Designing a nanobody against a Xanthomonas HAD family hydrolase

A tryptophan, the largest of the side chains, sits on a helix of the target, a HAD family hydrolase from Xanthomonas, near a patch of arginine, leucine and glutamate. The binder that faces this site is a nanobody of 116 residues. All structures and outcomes here are computed, so each change in binding is a prediction and none is a measurement.

Target sequence: MPDRVGIIGLMDYLAAQRMPRAVATSTQRPLALRKLEAADLLWRFDAVCTASDVVHPKPAPDIYLLAARTLAVDPAHCLVLEDSPTGVRAALAAGMTPIQIPDLLEPDATVRALGHRILPSLVDAQRLLEARLSG

Starting nanobody sequence: EVQLQASGGGLVQAGGSLRLSCAASRSNVKYDYQGWYRQAPGKQRELVASIFDDGETLYPDSVKGRFAISRDNAENTVYLQMNSLKPEDTAVYYCNTWDDYGRLFWGQGTQVTVSS

Co-folded model of the target and the binder:
């Protein structure tokens, strides 16, 4: 989990902005909680939605819709940070706005055709958010 | 929904012991995780102890061997036994839980002050 540069800084920024935060992971709940604790991330989220909580996995929108319901927010106002095309498709199907942060492989033309924003790092995602939320 | 009441803090001499309690307001909430965190002035909140659904526990090295987390499911209460207290253990202590719907709940903090 902690192999993503910039995650702690991003979470601290979002907390300072008082933005609701949730995890939507393909990992089963017992392992997901342990992984998040080990990465010092668990306490930073308002909701944790896991593969154990839904019937249809990504790219179905179910986990993201569950996250929005749990946070009591409108999916249309949700931003999703995803590394995988499958997760990007799930976010789009939920009516949310994905930003893809690729991990191992660059998106191919089919993925890029989905029209979502692709950034190289979580640090870049934080910079984008700072520009759009602040004056 | 779920309210957590942390208690048991106070002033104690170095080398002493305290037992913190965290009681849940609802008996029908299933706990997948329960944790104790602490925050000293000017410092970031840090993990002190975790207990998971199967009873597995996790401690940072700074408290391992001195602190013990335990759970009483019949009382919906989680405890933190703190032994061999040091002045650096002085902080506000918070408990938390994640219910089986994935929601995070925090207790009110309880102050622990360890005098030299």
């Amino acid at each position: 989990m902690p192999d993503r540069v910039g995650i702690i800084g991003l979470m601290d920024y979002l907390a300072a902005q008082r933005m609701p935060r949730a995890v939507a992971t393909s990992t089963q709940r017992p392992l997901a909680l342990r992984k998040l604790e080990a990465a010092d991330l668990l306490w930073r989220f308002d909701a944790v939605c896991t593969a154990s909580d839904v019937v249809h996995p990504k790219p179905a929108p179910d986990i993201y819709l569950l996250a929005a319901r749990t946070l009591a927010v409108d999916p249309a106002h949700c931003l999703v940070l995803e590394d995988s095309p499958t997760g990007v498709r799930a976010a789009l199907a939920a009516g949310m706005t994905p930003i893809q942060i690729p991990d191992l492989l660059e998106p191919d033309a089919t993925v890029r055709a989905l029209g979502h924003r692709i950034l190289p790092s979580l640090v870049d995602a934080q910079r984008l958010l700072e520009a759009r939320l602040s004056g | 929904e779920v309210q957590l009441q942390a208690s048991g803090g106070g002033l104690v001499q170095a080398g002493g012991s305290l037992r913190l309690s965290c009681a849940a307001s609802r008996s029908n909430v299933k706990y997948d995780y329960q944790g104790w965190y602490r925050q000293a002035p000017g410092k970031q909140r840090e993990l002190v102890a975790s207990i998971f659904d199967d009873g597995e526990t996790l401690y940072p090295d700074s408290v391992k061997g001195r602190f013990a987390i335990s759970r009483d499911n019949a009382e919906n209460t989680v405890y933190l036994q703190m032994n061999s207290l040091k002045p650096e253990d002085t902080a506000v202590y918070y408990c938390n839980t994640w219910d089986d719907y994935g929601r995070l709940f925090w207790g009110q903090g309880t102050q622990v002050t360890v005098s030299s």

Numbering runs sequentially along each chain and follows no antibody scheme. In the starting model, the target's tryptophan, W43, is met by the nanobody's framework residues Y37, Q44, R45 and W106. CDR1 and CDR2 face the target's helical R29, L33, R34 and E37. CDR3 lays W98 against the target's L42 and the stretch from F45 to V48, where a loop runs into a strand. Each round modifies the best design so far and is compared with it.

Round 1. The substitutions D32F and F52E are predicted to weaken binding greatly. The binder's D32, in CDR1, forms a salt bridge with the target's R29, while F52, in CDR2, rests against the target's L33, R34 and E37. The variant cannot be placed reliably on the target, so its contacts are unknown. A glutamate at 52 would remove a ring and bring negative charge near the target's E37, but either change could be responsible. Both are dropped.

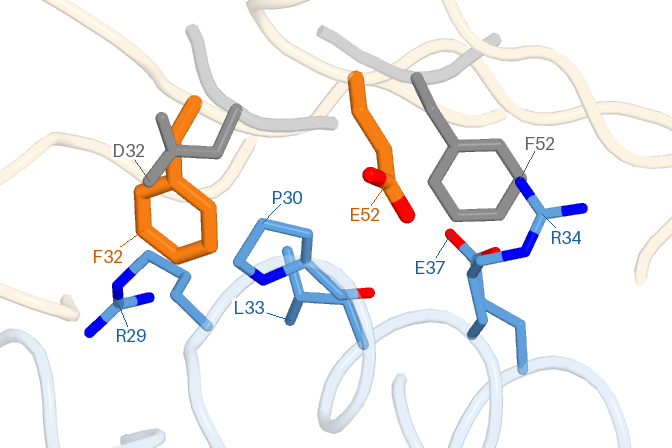
F52E and D32F near the target's R29, L33, R34 and E37, with old side chains in gray, new ones in orange and target residues in blue. Only one of the repeated predictions is pictured each time, with dashes for its possible hydrogen bonds; the discussion ignores those that don't recur across predictions.

Round 2. With D99L, in CDR3, the modelled interface deteriorates. Aspartate and leucine both make a backbone hydrogen bond to the target's R29, so the contacts do not explain the loss. The binder keeps D99.

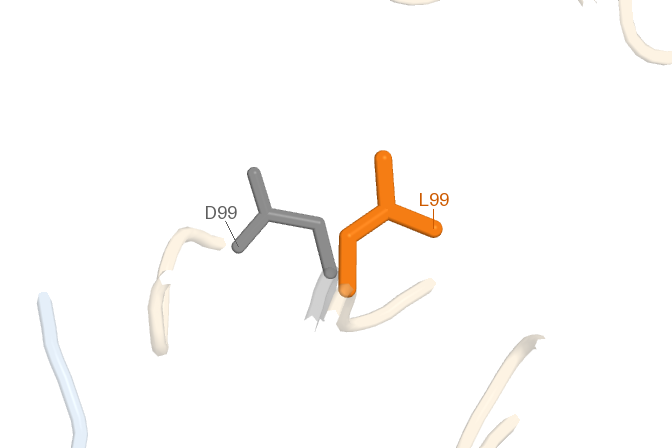
D99L, with no target residue close enough to be drawn.

Round 3. F52I together with E56D is computed to be strongly unfavorable. Before the change, the binder's F52 covers the target's L33, R34 and E37, and its CDR2 neighbor E56 pairs with R34. Afterward, no dependable complex emerges. Isoleucine stays hydrophobic but lacks a flat face, and aspartate keeps the charge but has a shorter reach. Either could matter, and neither is retained.

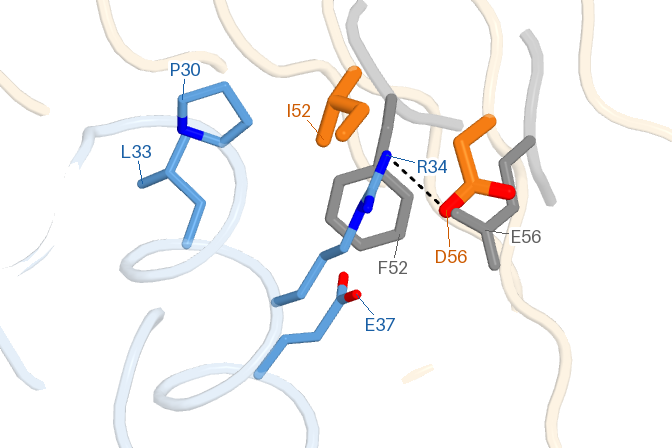
F52I and E56D beside the target's L33, R34 and E37.

Round 4. The G102T variant is predicted to bind worse. This CDR3 position forms a main-chain hydrogen bond with the target's strand residue V48, and the bond survives. However, the binder's W98 loses contact with the target's F45. One inference is that a branched side chain shifts a loop that glycine lets lie close to the target. Glycine stays.

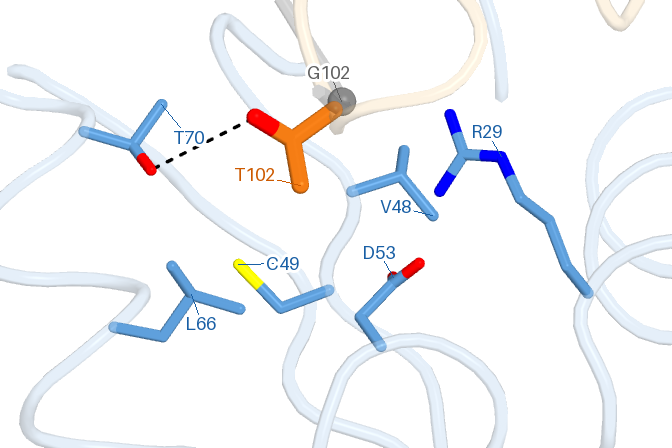
G102T with the target's R29, V48, C49, D53, L66 and T70.

Round 5. With L58K, in CDR2, the modelled interface improves. Both leucine and lysine only graze the target's E37, and the binder's Y37 loses its hydrogen bond to that glutamate. A positive charge near an acid may help from a distance, though no new contact accounts for the gain. K58 is carried forward.

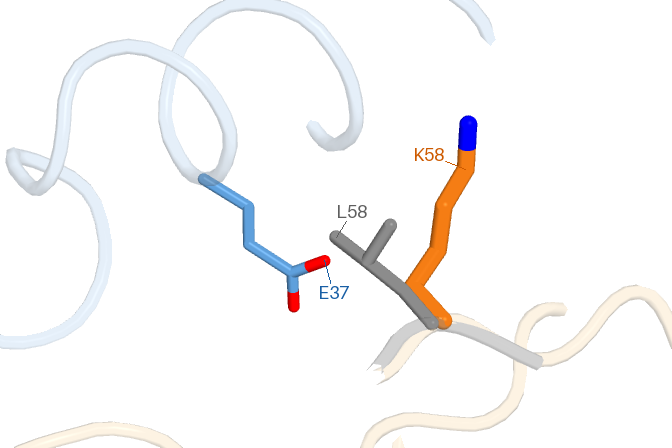
L58K near the target's E37.

Round 6. D32P plus L104Y is inferior by the score. The binder's D32 leans on the target's R29 and pairs with its charge, whereas proline merely brushes L33. In CDR3, L104 touches the target's W43 and shares a main-chain hydrogen bond with D46; tyrosine trades these for contact with L42. Both positions give up a polar interaction, so the cost cannot be assigned to one. The pair is discarded.

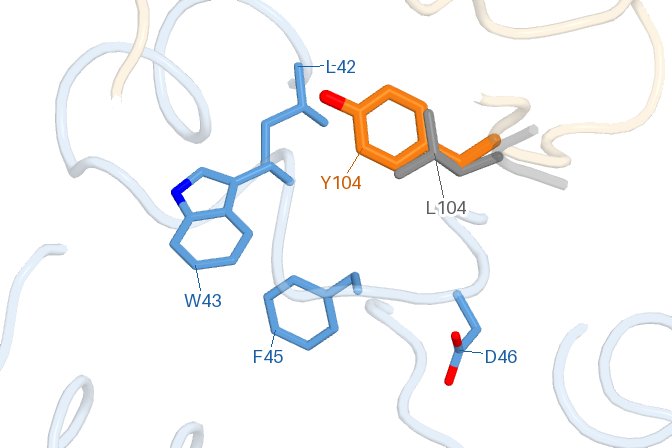
L104Y among the target's L42, W43, F45 and D46.

Round 7. F52W is predicted to weaken binding. Tryptophan lies against the same target residues as phenylalanine: L33, R34 and E37. Around it, though, the binder's K58 comes close to the similarly charged R34 of the target, and the binder's D32 no longer rests on R29. The larger ring system seems to disturb its surroundings without reaching new partners. F52 remains.

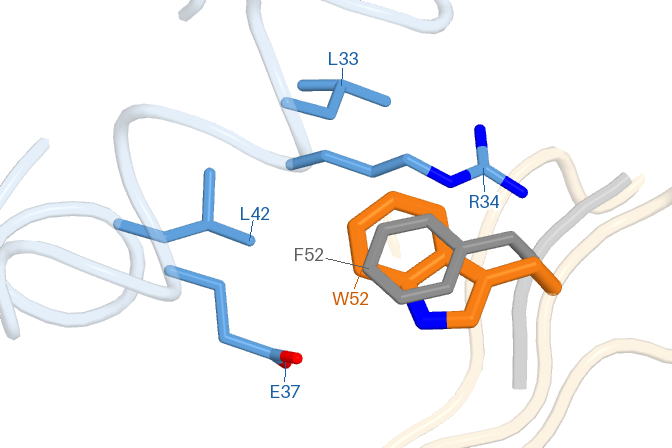
F52W beside the target's L33, R34, E37 and L42.

Round 8. D32K combined with L104N is computed to be favorable. Lysine at 32 gives up the salt bridge to the target's R29 and finds no lasting partner, and the binder's Y33 stops leaning on E37. Asparagine at 104 lets go of the target's W43, but keeps the main-chain bond to D46, settles against that residue and adds a hydrogen bond to the backbone of F45. A small amide suits exposed loop backbone, making N104 a plausible source of the gain, although it is not tested alone. The R29 salt bridge is evidently dispensable in this setting. Both substitutions join the best design so far.

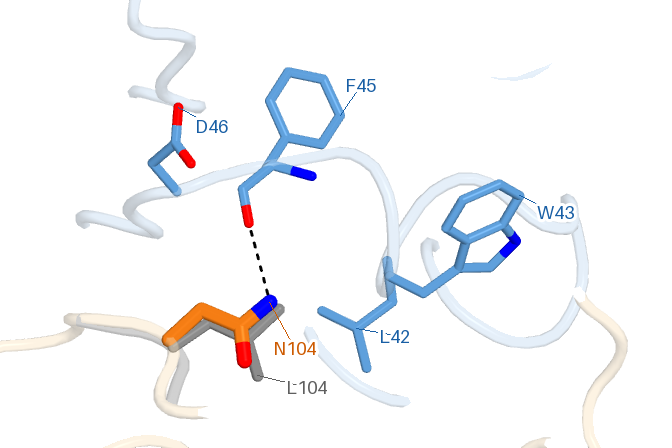
L104N among the target's L42, W43, F45 and D46.

Round 9. The modelled interface deteriorates with D54L and N104K. The binder's D54, in CDR2, forms a salt bridge with the target's R34, while leucine makes no consistent contact. Lysine at 104 retains the bonds to the target's F45 and D46 and adds one to the backbone of W43, but no longer nestles against D46. The binder's Y33 also gains contact with L33 and E37. The lost charge pair may outweigh these additions, though the two changes are not separated. Neither is kept.

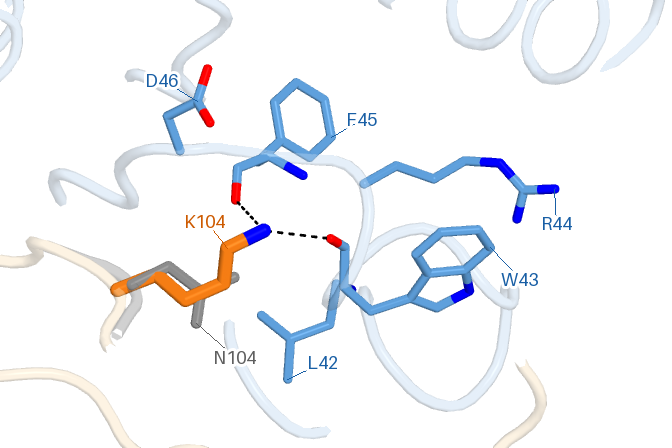
N104K beside the target's stretch from L42 to D46.

Round 10. F52Q is inferior by the score. Glutamine touches only the target's R34, losing the phenylalanine's contacts with L33 and E37, although the binder's Y33 regains contact with E37. A narrow, polar side chain probably covers this helix face less well than a ring, which can lie across leucine and the carbon stems of charged residues. F52 is retained.

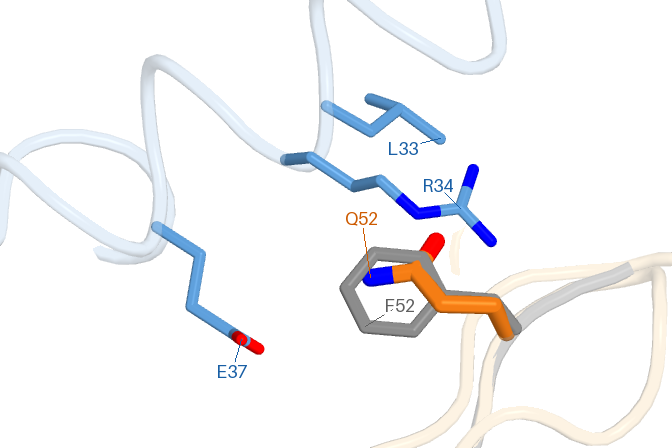
F52Q facing the target's L33, R34 and E37.

Round 11. With S50P and E56S, the design is predicted to bind far worse. The binder's S50, in CDR2, donates a hydrogen bond to the target's E37; proline has no donor and makes only glancing contact. Serine at 56 reduces the salt bridge with the target's R34 to a hydrogen bond, and the binder's F52 slips off L33. Interactions with both charged residues suffer at once, and proline may also strain the backbone. Both substitutions are dropped.

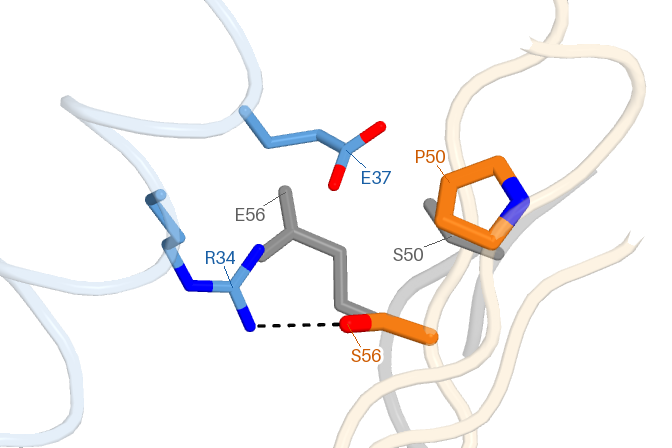
E56S and S50P near the target's R34 and E37.

Round 12. F52Y leaves predicted binding about the same. Tyrosine preserves the ring's contacts with the target's L33, R34 and E37 and adds a hydrogen bond to E37. That bond may only repay the cost of drawing polar groups out of water. The best design so far keeps F52.

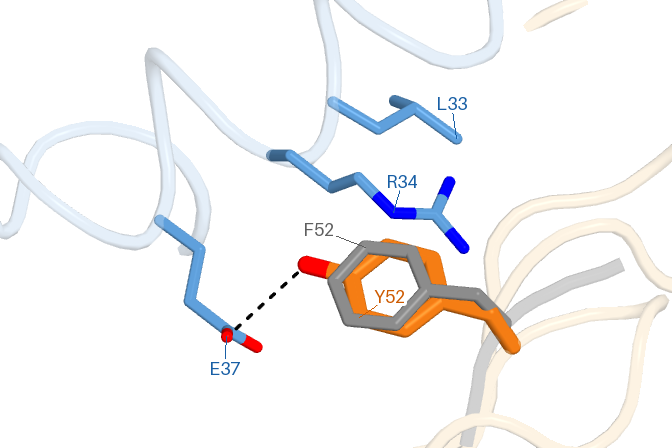
F52Y against the target's L33, R34 and E37.

Round 13. S50L, D53R and N104R together are far inferior by the score. The binder's S50 bonds to the target's E37, its D53 pairs with R34, and its N104 holds the backbone of F45 and D46. The variant yields no trustworthy arrangement to compare. Leucine cannot replace the serine's hydroxyl, and arginine at 53 could repel the target's R34, but these are untested explanations. All three are discarded.

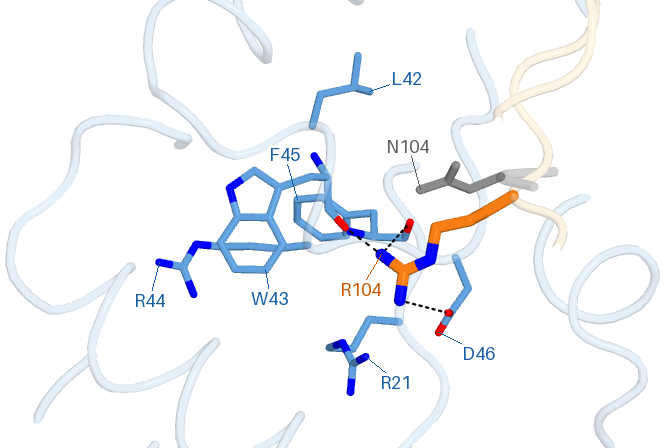
N104R near the target's R21 and the stretch from L42 to D46.

Round 14. Combining Y33F, F52L and G102T is computed to be highly unfavorable. The binder's Y33, in CDR1, hydrogen bonds to the target's E37 and touches L42; phenylalanine lacks its hydroxyl. F52L removes the ring over the target's helix, and G102T, opposite V48, is already unfavorable alone in round 4. The model settles on no reliable placement, so each change's share is unknown. None is carried forward.

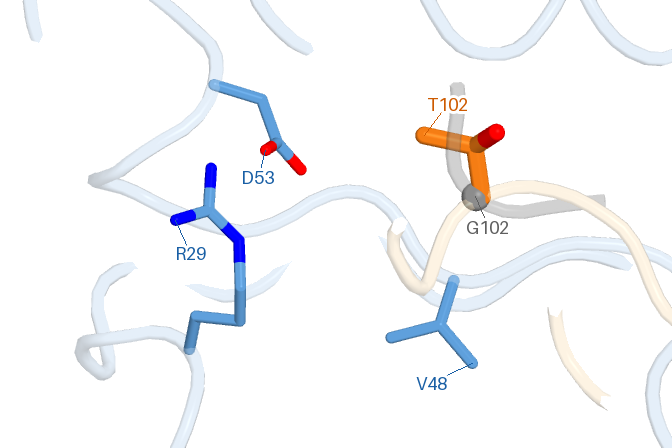
G102T with the target's R29, V48 and D53.

Round 15. S50G with N104K is predicted to weaken binding. Glycine loses the serine's hydrogen bond to the target's E37. The binder's F52 also leaves E37, while its Y33 moves against that residue and its Y37 bonds to it again. Lysine at 104 reaches the backbone of the target's W43 and F45 but loses the asparagine's contacts with D46. Either set of losses could explain the result, and S50 and N104 stay.

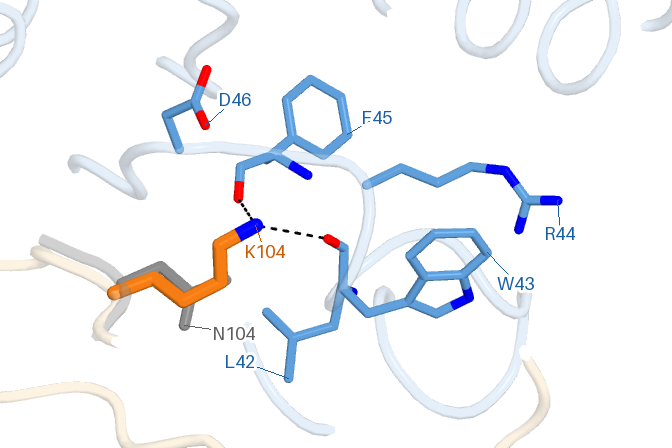
N104K alongside the target's L42, W43, R44, F45 and D46.

Round 16. K58R is computed to be roughly neutral. Where lysine just skims the target's E37, arginine lies against R34. Two arginines can stack their flat ends, but their charges repel, and the effects may cancel here. K58 remains.

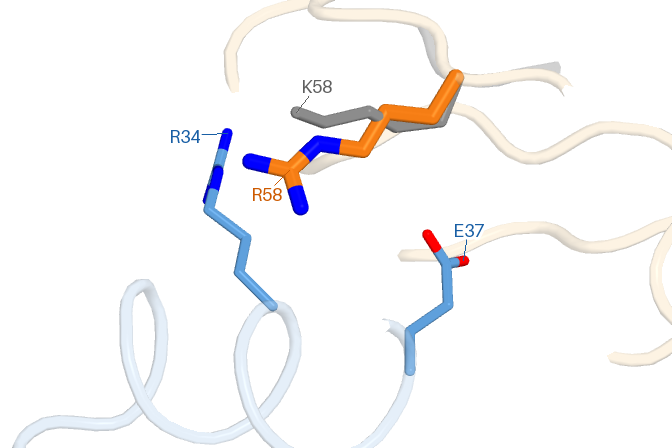
K58R near the target's R34 and E37.

Round 17. F52Y, K58R and D99T together are predicted to strengthen binding. The binder's Y52 again covers the target's L33, R34 and E37 and hydrogen bonds to E37. R58 still sits against the positive R34, but now also forms a salt bridge with E37, and the binder's Y33 regains contact there. By this stage D99 has no stable target contact, and threonine only brushes R29. Since F52Y and K58R are each neutral alone, they may cooperate around E37, or D99T may contribute; the comparison cannot tell. All three are kept.

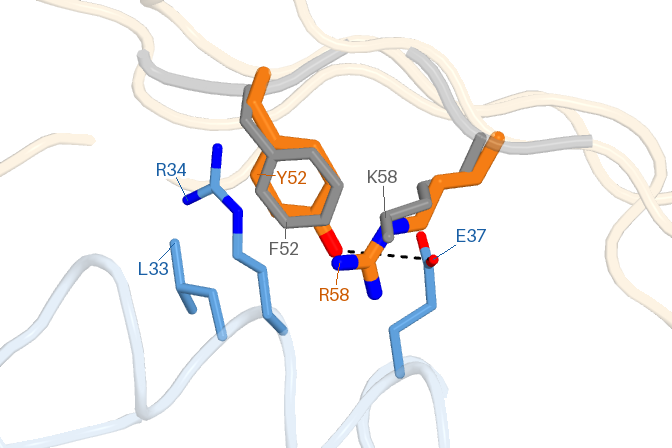
F52Y and K58R beside the target's L33, R34 and E37.

The round 17 design is the best overall. It differs from the start by D32K, F52Y, L58R, D99T and L104N, is predicted to bind far better, and has a confidently modelled interface.

Final nanobody sequence: EVQLQASGGGLVQAGGSLRLSCAASRSNVKYKYQGWYRQAPGKQRELVASIYDDGETRYPDSVKGRFAISRDNAENTVYLQMNSLKPEDTAVYYCNTWTDYGRNFWGQGTQVTVSS

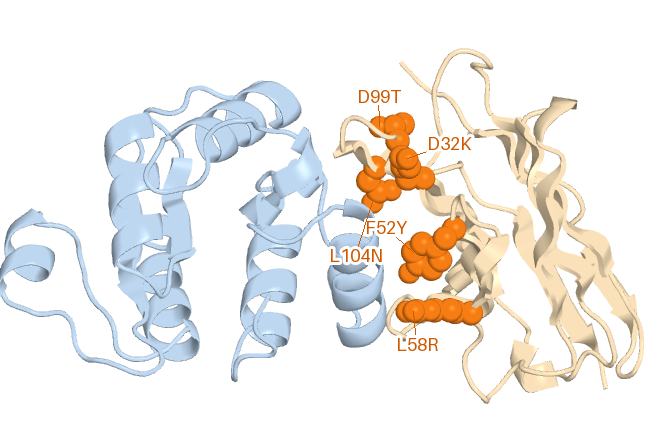
The whole final complex, with the target in pale blue, the binder in pale orange and side chains that differ from the start as orange spheres.

The predictions favor a binder that surrounds the target's E37 with hydroxyl donors, here Y33, S50 and Y52, and a positive side chain at 58. They favor acids facing the target's R34, at binder positions 54 and 56, whereas a salt bridge to R29 appears optional. Position 52 suits a six-membered aromatic ring across L33, R34 and E37: phenylalanine and tyrosine are comparable, while tryptophan and glutamine each fare worse.

In CDR3, the favored design has glycine at 102 against the target's V48 and a small polar asparagine at 104 along the backbone of F45 and D46. The binder's W98 and the framework residues around the target's W43 supply broad packing, though no round tests replacing them. The predictions argue against threonine at 102 and leucine at 99. With less certainty, because these changes come only in combinations, they also argue against removing the hydroxyls at 33 and 50, altering the CDR2 acids, placing an acidic or aliphatic residue at 52, or putting a long or bulky side chain at 104.